The target is a Nudix hydrolase domain-containing protein from the Terrabacteria group.

Target sequence: MRKGIIRPLAICIFQKGDSILVSEGIDPKTGNYFYRPVGGGIEYGERSSDAVIREVKEEIGADICHLKLLGTLENIFTYDGDLGHEIVQVYAADFIDSSYYNLSIFKGKEDNGIEFDVMWKPLSDFQKESRLVPEGLFELLKSKVSKLSS

Starting minibinder: QSDLDLAVAFAKAALRAVERAIRDDPELQREAERRLRFFLEAARYAQRKYQEDKKKGGSSAELARYRRQLRRLARSFFRRLIRILRRYRHQ

Here is the predicted structure of the unmutated complex.
């Protein structure tokens, strides 16, 4: 176990109207739900843009285009008593296969083979009711996504 | 174990009651079922962690922490079911 590691991550934002694509999880310690975009770790020697393409393909089987870097976030958090520290490159992209925009809920798969649900969720839900992670992502998206979508 | 079995039984009974109330809305039924799935996965994880801690020289503190965790998970589950019922009635 390697504690005290700063993990470089890349995540991808897909937009459908006022909604973004997120996965839903529950913190087993608190019982609180949280939502995060698809993505994962940047490998040694890998550009973050390539990492996001790879992770989206691995997790939800999708090919993507029109990649744009929206910003970089720091995420310092506690999960199950352990401190976590991440540097997160936030990309936006489009699905090449437009059928992904017609699904309400579909399956993703983590590196360990565990399946998870992915869903379109209005960005406004994260104002007060739902927790969007990493911290700072909601504010970043408010400033960038509305400008991009217009 | 009896704590987990009881919590699961109450959660399943609550789900069945909600499903009867919303039987003409398949999307909300699927959401309610997803809430049960999350509860079951988290509760079973909590039980496994408790059993591991108990093997290391368990105490009443470990049992108390486990029971608090189950209560938190149950409250989260029931709150979500209540929100589903509220949304159904306001359609």

All structures and binding outcomes here are computer predictions, not measurements.

The first variant carries Phe10→Glu in helix 1 of the binder and Phe38→Met in helix 2. Together they render it far stickier toward the target, by prediction. The starting design has no reliable docked position, but now Met38 lies against the target's Glu24, Gly25, Ile26 and Tyr33, while Glu10 makes no lasting contact. A flexible methionine may fit this strand surface better than a rigid ring, though the two mutations are not tested separately. Both are carried forward in the running best.

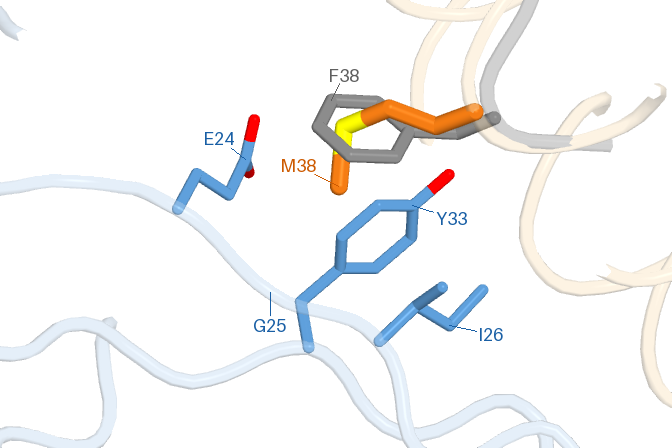
Phe38→Met beside the target's Glu24, Gly25, Ile26 and Tyr33, with the old side chain gray, the new one orange and target residues blue. These views use one predicted model apiece and draw its polar contacts as dashes; the discussion ignores those that don't recur across predictions.

With Gln69→Ser in helix 3, predicted affinity increases. Gln69 rests on the target's Pro28 and Lys29 and hydrogen-bonds to the Pro28 backbone, whereas serine only grazes them. Elsewhere, the binder's Lys49 gains a hydrogen bond to the backbone of target Asp80, and its Leu73 and Ser76 settle against target Ile26 and Tyr33, respectively. The shorter side chain may let the helices seat more closely. Ser69 is kept.

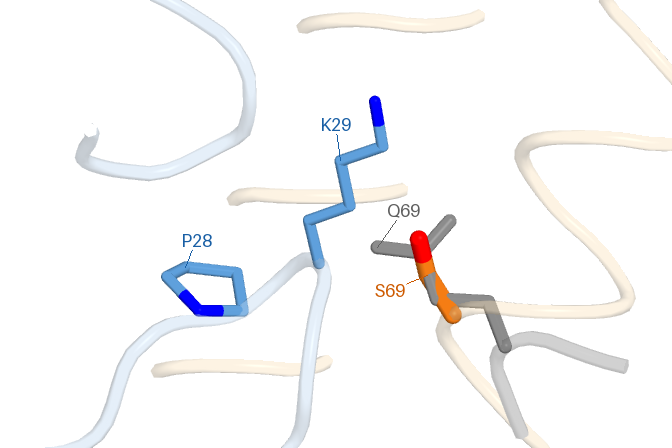
Gln69→Ser next to the target's Pro28 and Lys29.

Once Lys49→His is made in helix 2, the binder is expected to grip the target about as tightly as the running best does. Lysine forms salt bridges with the target's Asp80 and Asp82, plus the backbone hydrogen bond, while histidine only brushes Asp80. Losing so much to so little effect suggests that these charge pairs contribute little, perhaps because water competes for them. Lys49 stays.

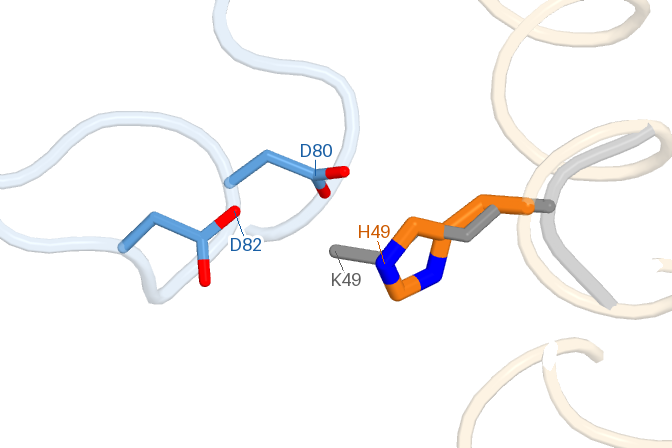
Lys49→His near the target's Asp80 and Asp82.

Where Arg34→Ile in helix 2 and Leu73→Met in helix 3 are made, modelled affinity falls steeply, and the binder no longer docks convincingly. Arg34 pairs with the target's Glu24 and Asp117, which isoleucine cannot do, and Leu73 gives hydrophobic cover to target Ile26 and Pro28. Losing the positive charge seems the harsher change, but either could be responsible. Neither is kept.

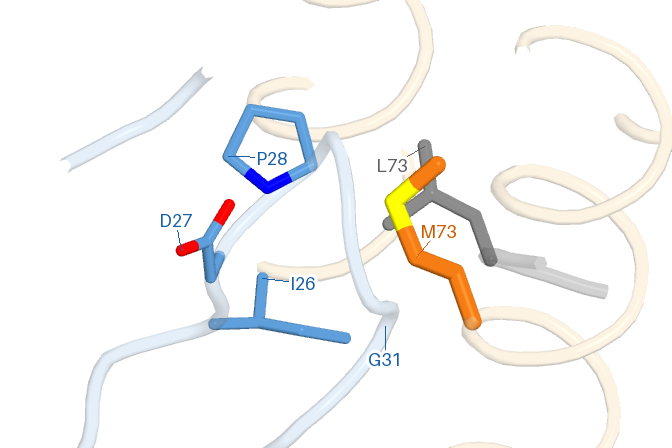
Leu73→Met among the target's Ile26, Asp27, Pro28 and Gly31.

Arg72→Met with Phe77→Arg, both in helix 3, renders the binder much less sticky in the prediction, with no dependable binding position. In the running best, Arg72 hydrogen-bonds to the backbone of target Lys29 and leans on Thr30, while Phe77 just skims target Tyr33. Methionine's side chain cannot donate that bond, and a charge at position 77 may disturb the binder's own packing. The pair is dropped.

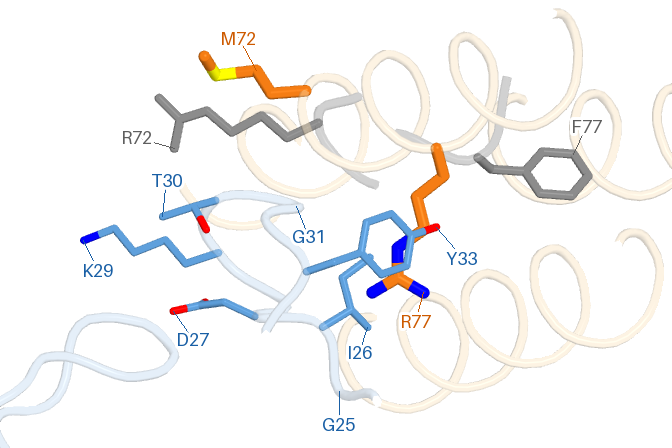
Arg72→Met and Phe77→Arg, overlaid on the earlier design's pose, with the target's Gly25 to Asp27, Lys29 to Gly31, and Tyr33.

The computed affinity of the variant with Met38→Gln and Tyr45→Asp, both in helix 2, decreases sharply, and its placement becomes uncertain. Glutamine puts a polar amide where Met38 covers the target's Ile26 and Tyr33. Aspartate replaces a ring that lies on target Pro28 and Asp80, and would bring two negative charges together. Either mismatch could account for the loss, and both mutations are discarded.

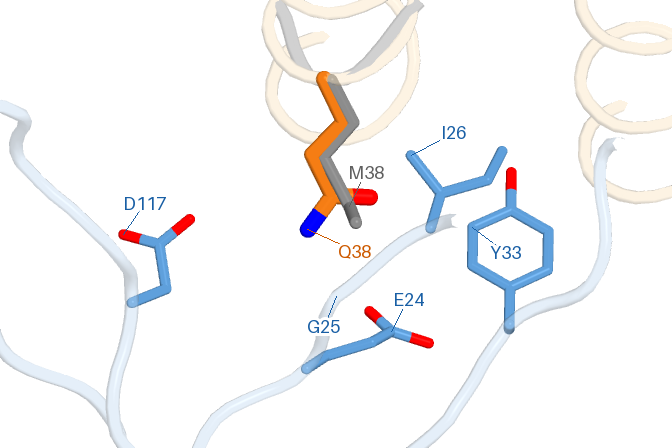
Met38→Gln, overlaid on the earlier design's pose, with the target's Glu24, Gly25, Ile26, Tyr33 and Asp117.

Once Arg35→Ala in helix 2 and Ser69→Phe in helix 3 are made, the binder is predicted to grip far more loosely than the running best, without settling into a clear position. Alanine gives up the salt bridge from Arg35 to target Glu24. Phenylalanine adds a large ring where serine lightly touches the target's Pro28 and Lys29, and may crowd that loop. The running best is unchanged.

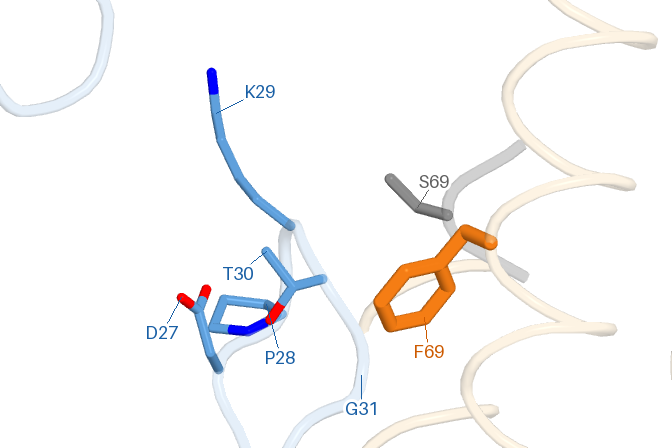
Ser69→Phe beside the target's Asp27, Pro28, Lys29, Thr30 and Gly31.

Where Tyr45→Phe and Arg72→Trp are made, expected affinity drops a long way, and no trustworthy complex emerges. Phenylalanine retains the ring that meets target Pro28 but lacks the hydroxyl, leaving a wholly nonpolar group by target Asp80. Tryptophan is bulky and rigid, and may be unable to reproduce arginine's bond to the backbone of target Lys29. Their effects cannot be separated, and neither is adopted.

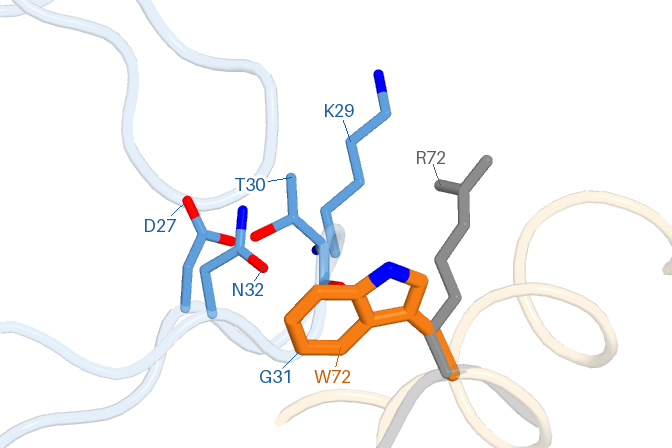
Arg72→Trp, overlaid on the earlier design's pose, with the target's Asp27, Lys29, Thr30, Gly31 and Asn32.

Ser76→Phe and Arg80→Tyr, a turn apart in helix 3, render the modelled binder far less sticky and leave its docking in doubt. Ser76 hydrogen-bonds to the backbone of target Gly31 and sits against Tyr33. The binder's Arg80 also lies on that tyrosine and forms a salt bridge with target Glu24. Two aromatic rings probably overfill this space, besides removing both polar links. They are not kept.

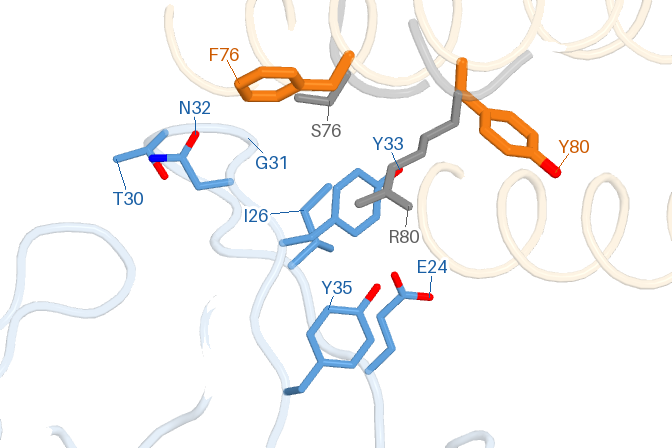
Ser76→Phe and Arg80→Tyr, overlaid on the earlier design's pose, with the target's Glu24, Ile26, Thr30 to Tyr33, and Tyr35.

The predicted affinity of the variant with Arg35→Ala alone decreases. The salt bridge to target Glu24 disappears, and alanine makes only glancing contact with Tyr33. This loss is milder than the one seen alongside Ser69→Phe, which suggests that the ring at position 69 does harm of its own. Arg35 remains.

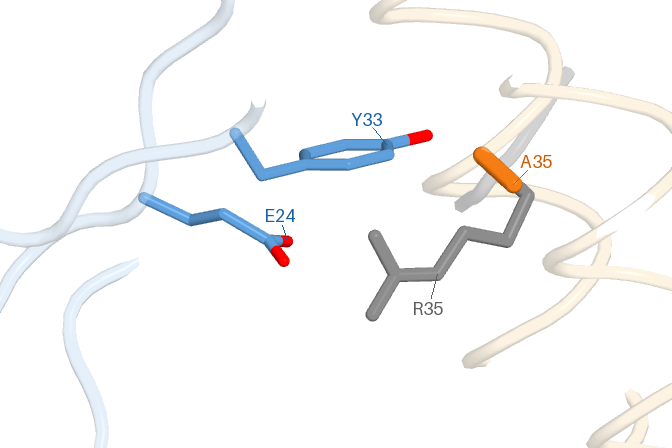
Arg35→Ala near the target's Glu24 and Tyr33.

Once Ser69→Tyr and Ser76→Pro are made, the binder is expected to hold the target much more loosely than the running best does, and it has no well-defined position. Tyrosine again brings bulk to the target's Pro28 and Lys29. Proline removes the hydroxyl available to the backbone of target Gly31 and is liable to kink helix 3. Either could spoil the fit, and both serines stay.

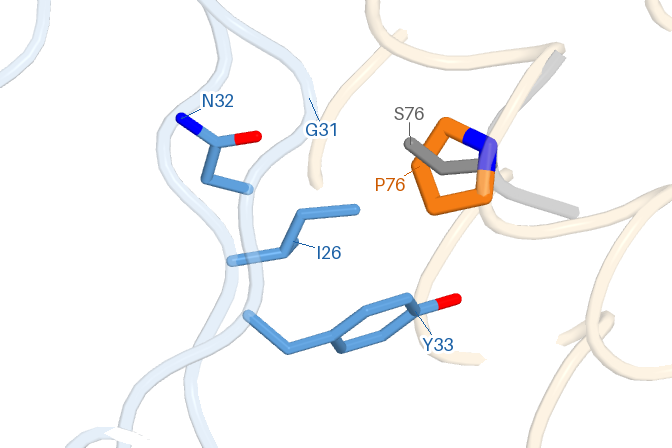
Ser76→Pro, overlaid on the earlier design's pose, with the target's Ile26, Gly31, Asn32 and Tyr33.

Where Tyr45→His is made, computed affinity climbs. Histidine still lies on the target's Pro28, and it hydrogen-bonds to target Asp80, which tyrosine merely presses against. The binder's Ser69 also picks up a hydrogen bond to the backbone of target Lys29. A compact polar ring seems to suit a spot between a proline and a carboxylate, offering a flat face to one and a donor to the other. His45 joins the running best.

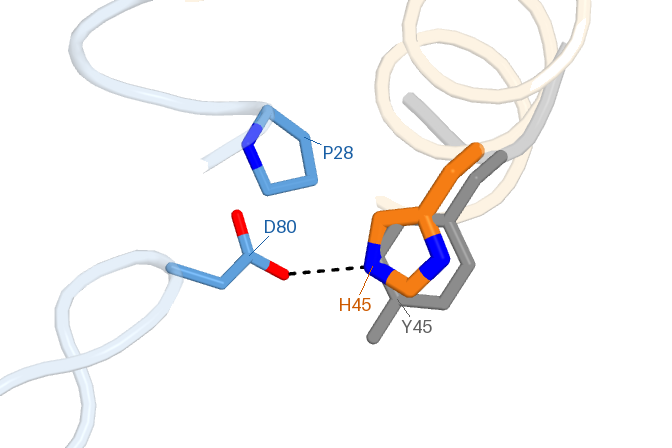
Tyr45→His with the target's Pro28 and Asp80.

Arg34→Glu renders the binder far less sticky, according to the prediction. Arginine forms a salt bridge with the target's Glu24 and rests against Asp117, while glutamate loses the bridge and sets its negative charge close to Asp117. Repulsion in place of attraction is the likely cause. This single mutation shows that position 34 matters, in keeping with the earlier variant containing Arg34→Ile. Arg34 is retained.

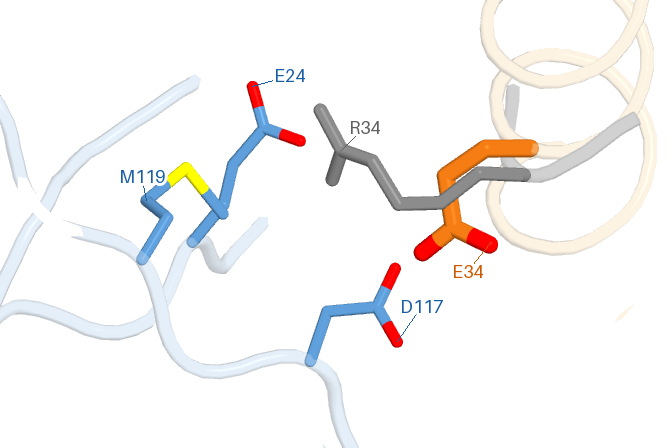
Arg34→Glu by the target's Glu24, Asp117 and Met119.

For the variant with Arg72→Asn and Arg80→Lys, predicted affinity increases. Asn72 preserves both the hydrogen bond to the backbone of target Lys29 and the contact with Thr30. Lys80 stays on target Tyr33 but lacks arginine's salt bridge to Glu24, and the binder's Ser69 loses its bond to target Lys29. The contacts therefore do not explain the gain, nor can it be assigned to one mutation. Both are carried forward.

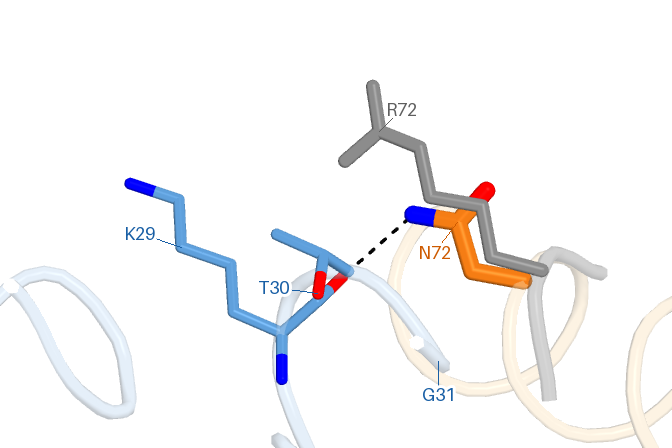
Arg72→Asn against the target's Lys29, Thr30 and Gly31.

Once Lys56→Ala is made in helix 2, the modelled binder grips about as tightly as the running best. Neither side chain has a persistent contact with the target, so removing the charge presumably leaves the interface alone. Lys56 stays.

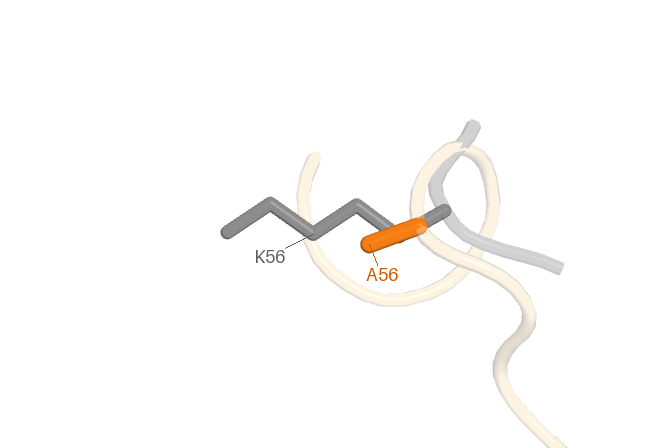
Lys56→Ala, with no target residue near enough to draw.

Where Arg35→Tyr and Phe77→Leu are made, predicted affinity is preserved. Tyr35 trades the salt bridge with target Glu24 for a hydrogen bond and lies against both Glu24 and Tyr33. Leu77, like phenylalanine, hardly reaches target Tyr33. Set beside the loss with Arg35→Ala, this suggests that position 35 needs to engage Glu24 but may not need a charge to do it. The running best stands.

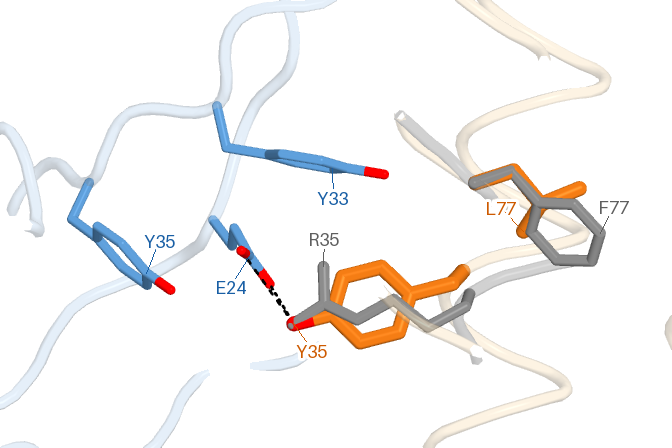
Arg35→Tyr and Phe77→Leu near the target's Glu24, Tyr33 and Tyr35.

Ile22→Val in helix 1 renders the binder no more or less sticky in the prediction. Neither residue maintains contact with the target, and the binder appears to tolerate a side chain one carbon smaller. The mutation is not taken up.

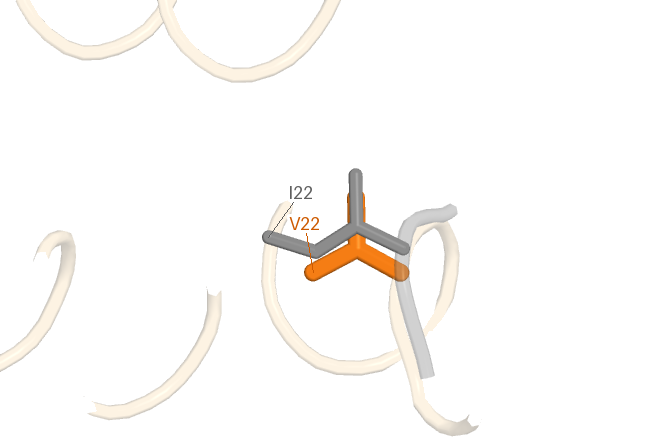
Ile22→Val, with no target residue within drawing range.

The expected affinity of the Ala13→Arg variant is maintained. This position is also in helix 1, and even the long arginine finds no steady partner on the target, which probably explains why the added charge makes little difference. Ala13 stays.

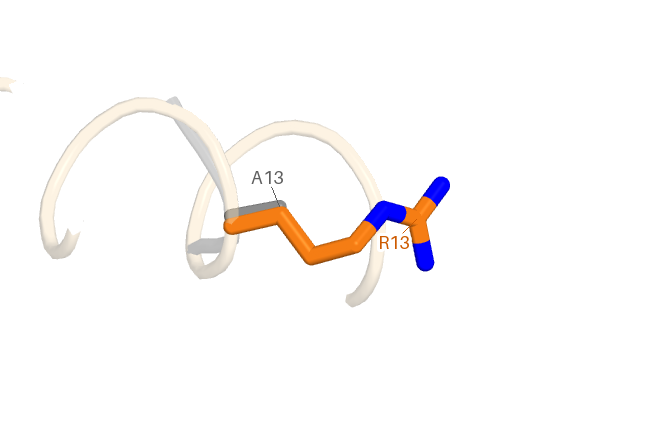
Ala13→Arg, with no target residue close enough to show.

The best design overall carries Phe10→Glu, Phe38→Met, Tyr45→His, Gln69→Ser, Arg72→Asn and Arg80→Lys. It is predicted to bind far better than the starting design, through a confidently modelled interface.

Final sequence: QSDLDLAVAEAKAALRAVERAIRDDPELQREAERRLRMFLEAARHAQRKYQEDKKKGGSSAELARYRRSLRNLARSFFRKLIRILRRYRHQ

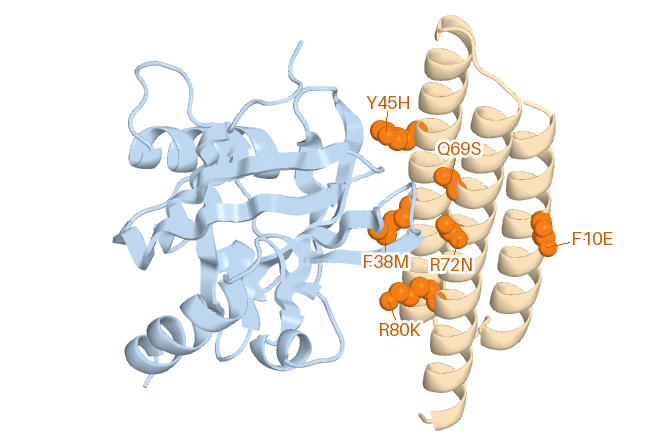
The whole final complex, with the target pale blue, the binder pale orange and the side chains that differ from the start as orange spheres.

Against this target, the predictions favor a binder whose helices 2 and 3 cover the stretch from Glu24 to Tyr33. At the center, nonpolar side chains suit the target's Ile26 and Pro28: the binder's Met38 meets the first, Ala42 the second and Leu73 both. For the acidic patch at target Glu24 and Asp117, the predictions favor a positive charge at binder position 34 and a long side chain able to bond with Glu24 at position 35, such as arginine or tyrosine. The binder's Arg37 also pairs with Asp117, although it sits near the like charge of target Lys107.

Around the target's loops, compact polar residues are favored: histidine at binder position 45 for Pro28 and Asp80, serine at 69, and hydrogen-bond donors such as Asn72 and Ser76 for the backbone of Lys29 and Gly31. The binder's Lys80 rests on target Tyr33 without needing a salt bridge. The charge pairs of binder Lys49 appear dispensable, and the substitutions tried at positions 13, 22 and 56 make little difference.

The clearest things to avoid are a negative charge at binder position 34 and a cut to alanine at 35. The predictions also disfavor large aromatic rings at 69, 72, 76 and 80, proline at 76, glutamine at 38, aspartate at 45 and arginine at 77, though each of these warnings rests on paired mutations and is less certain.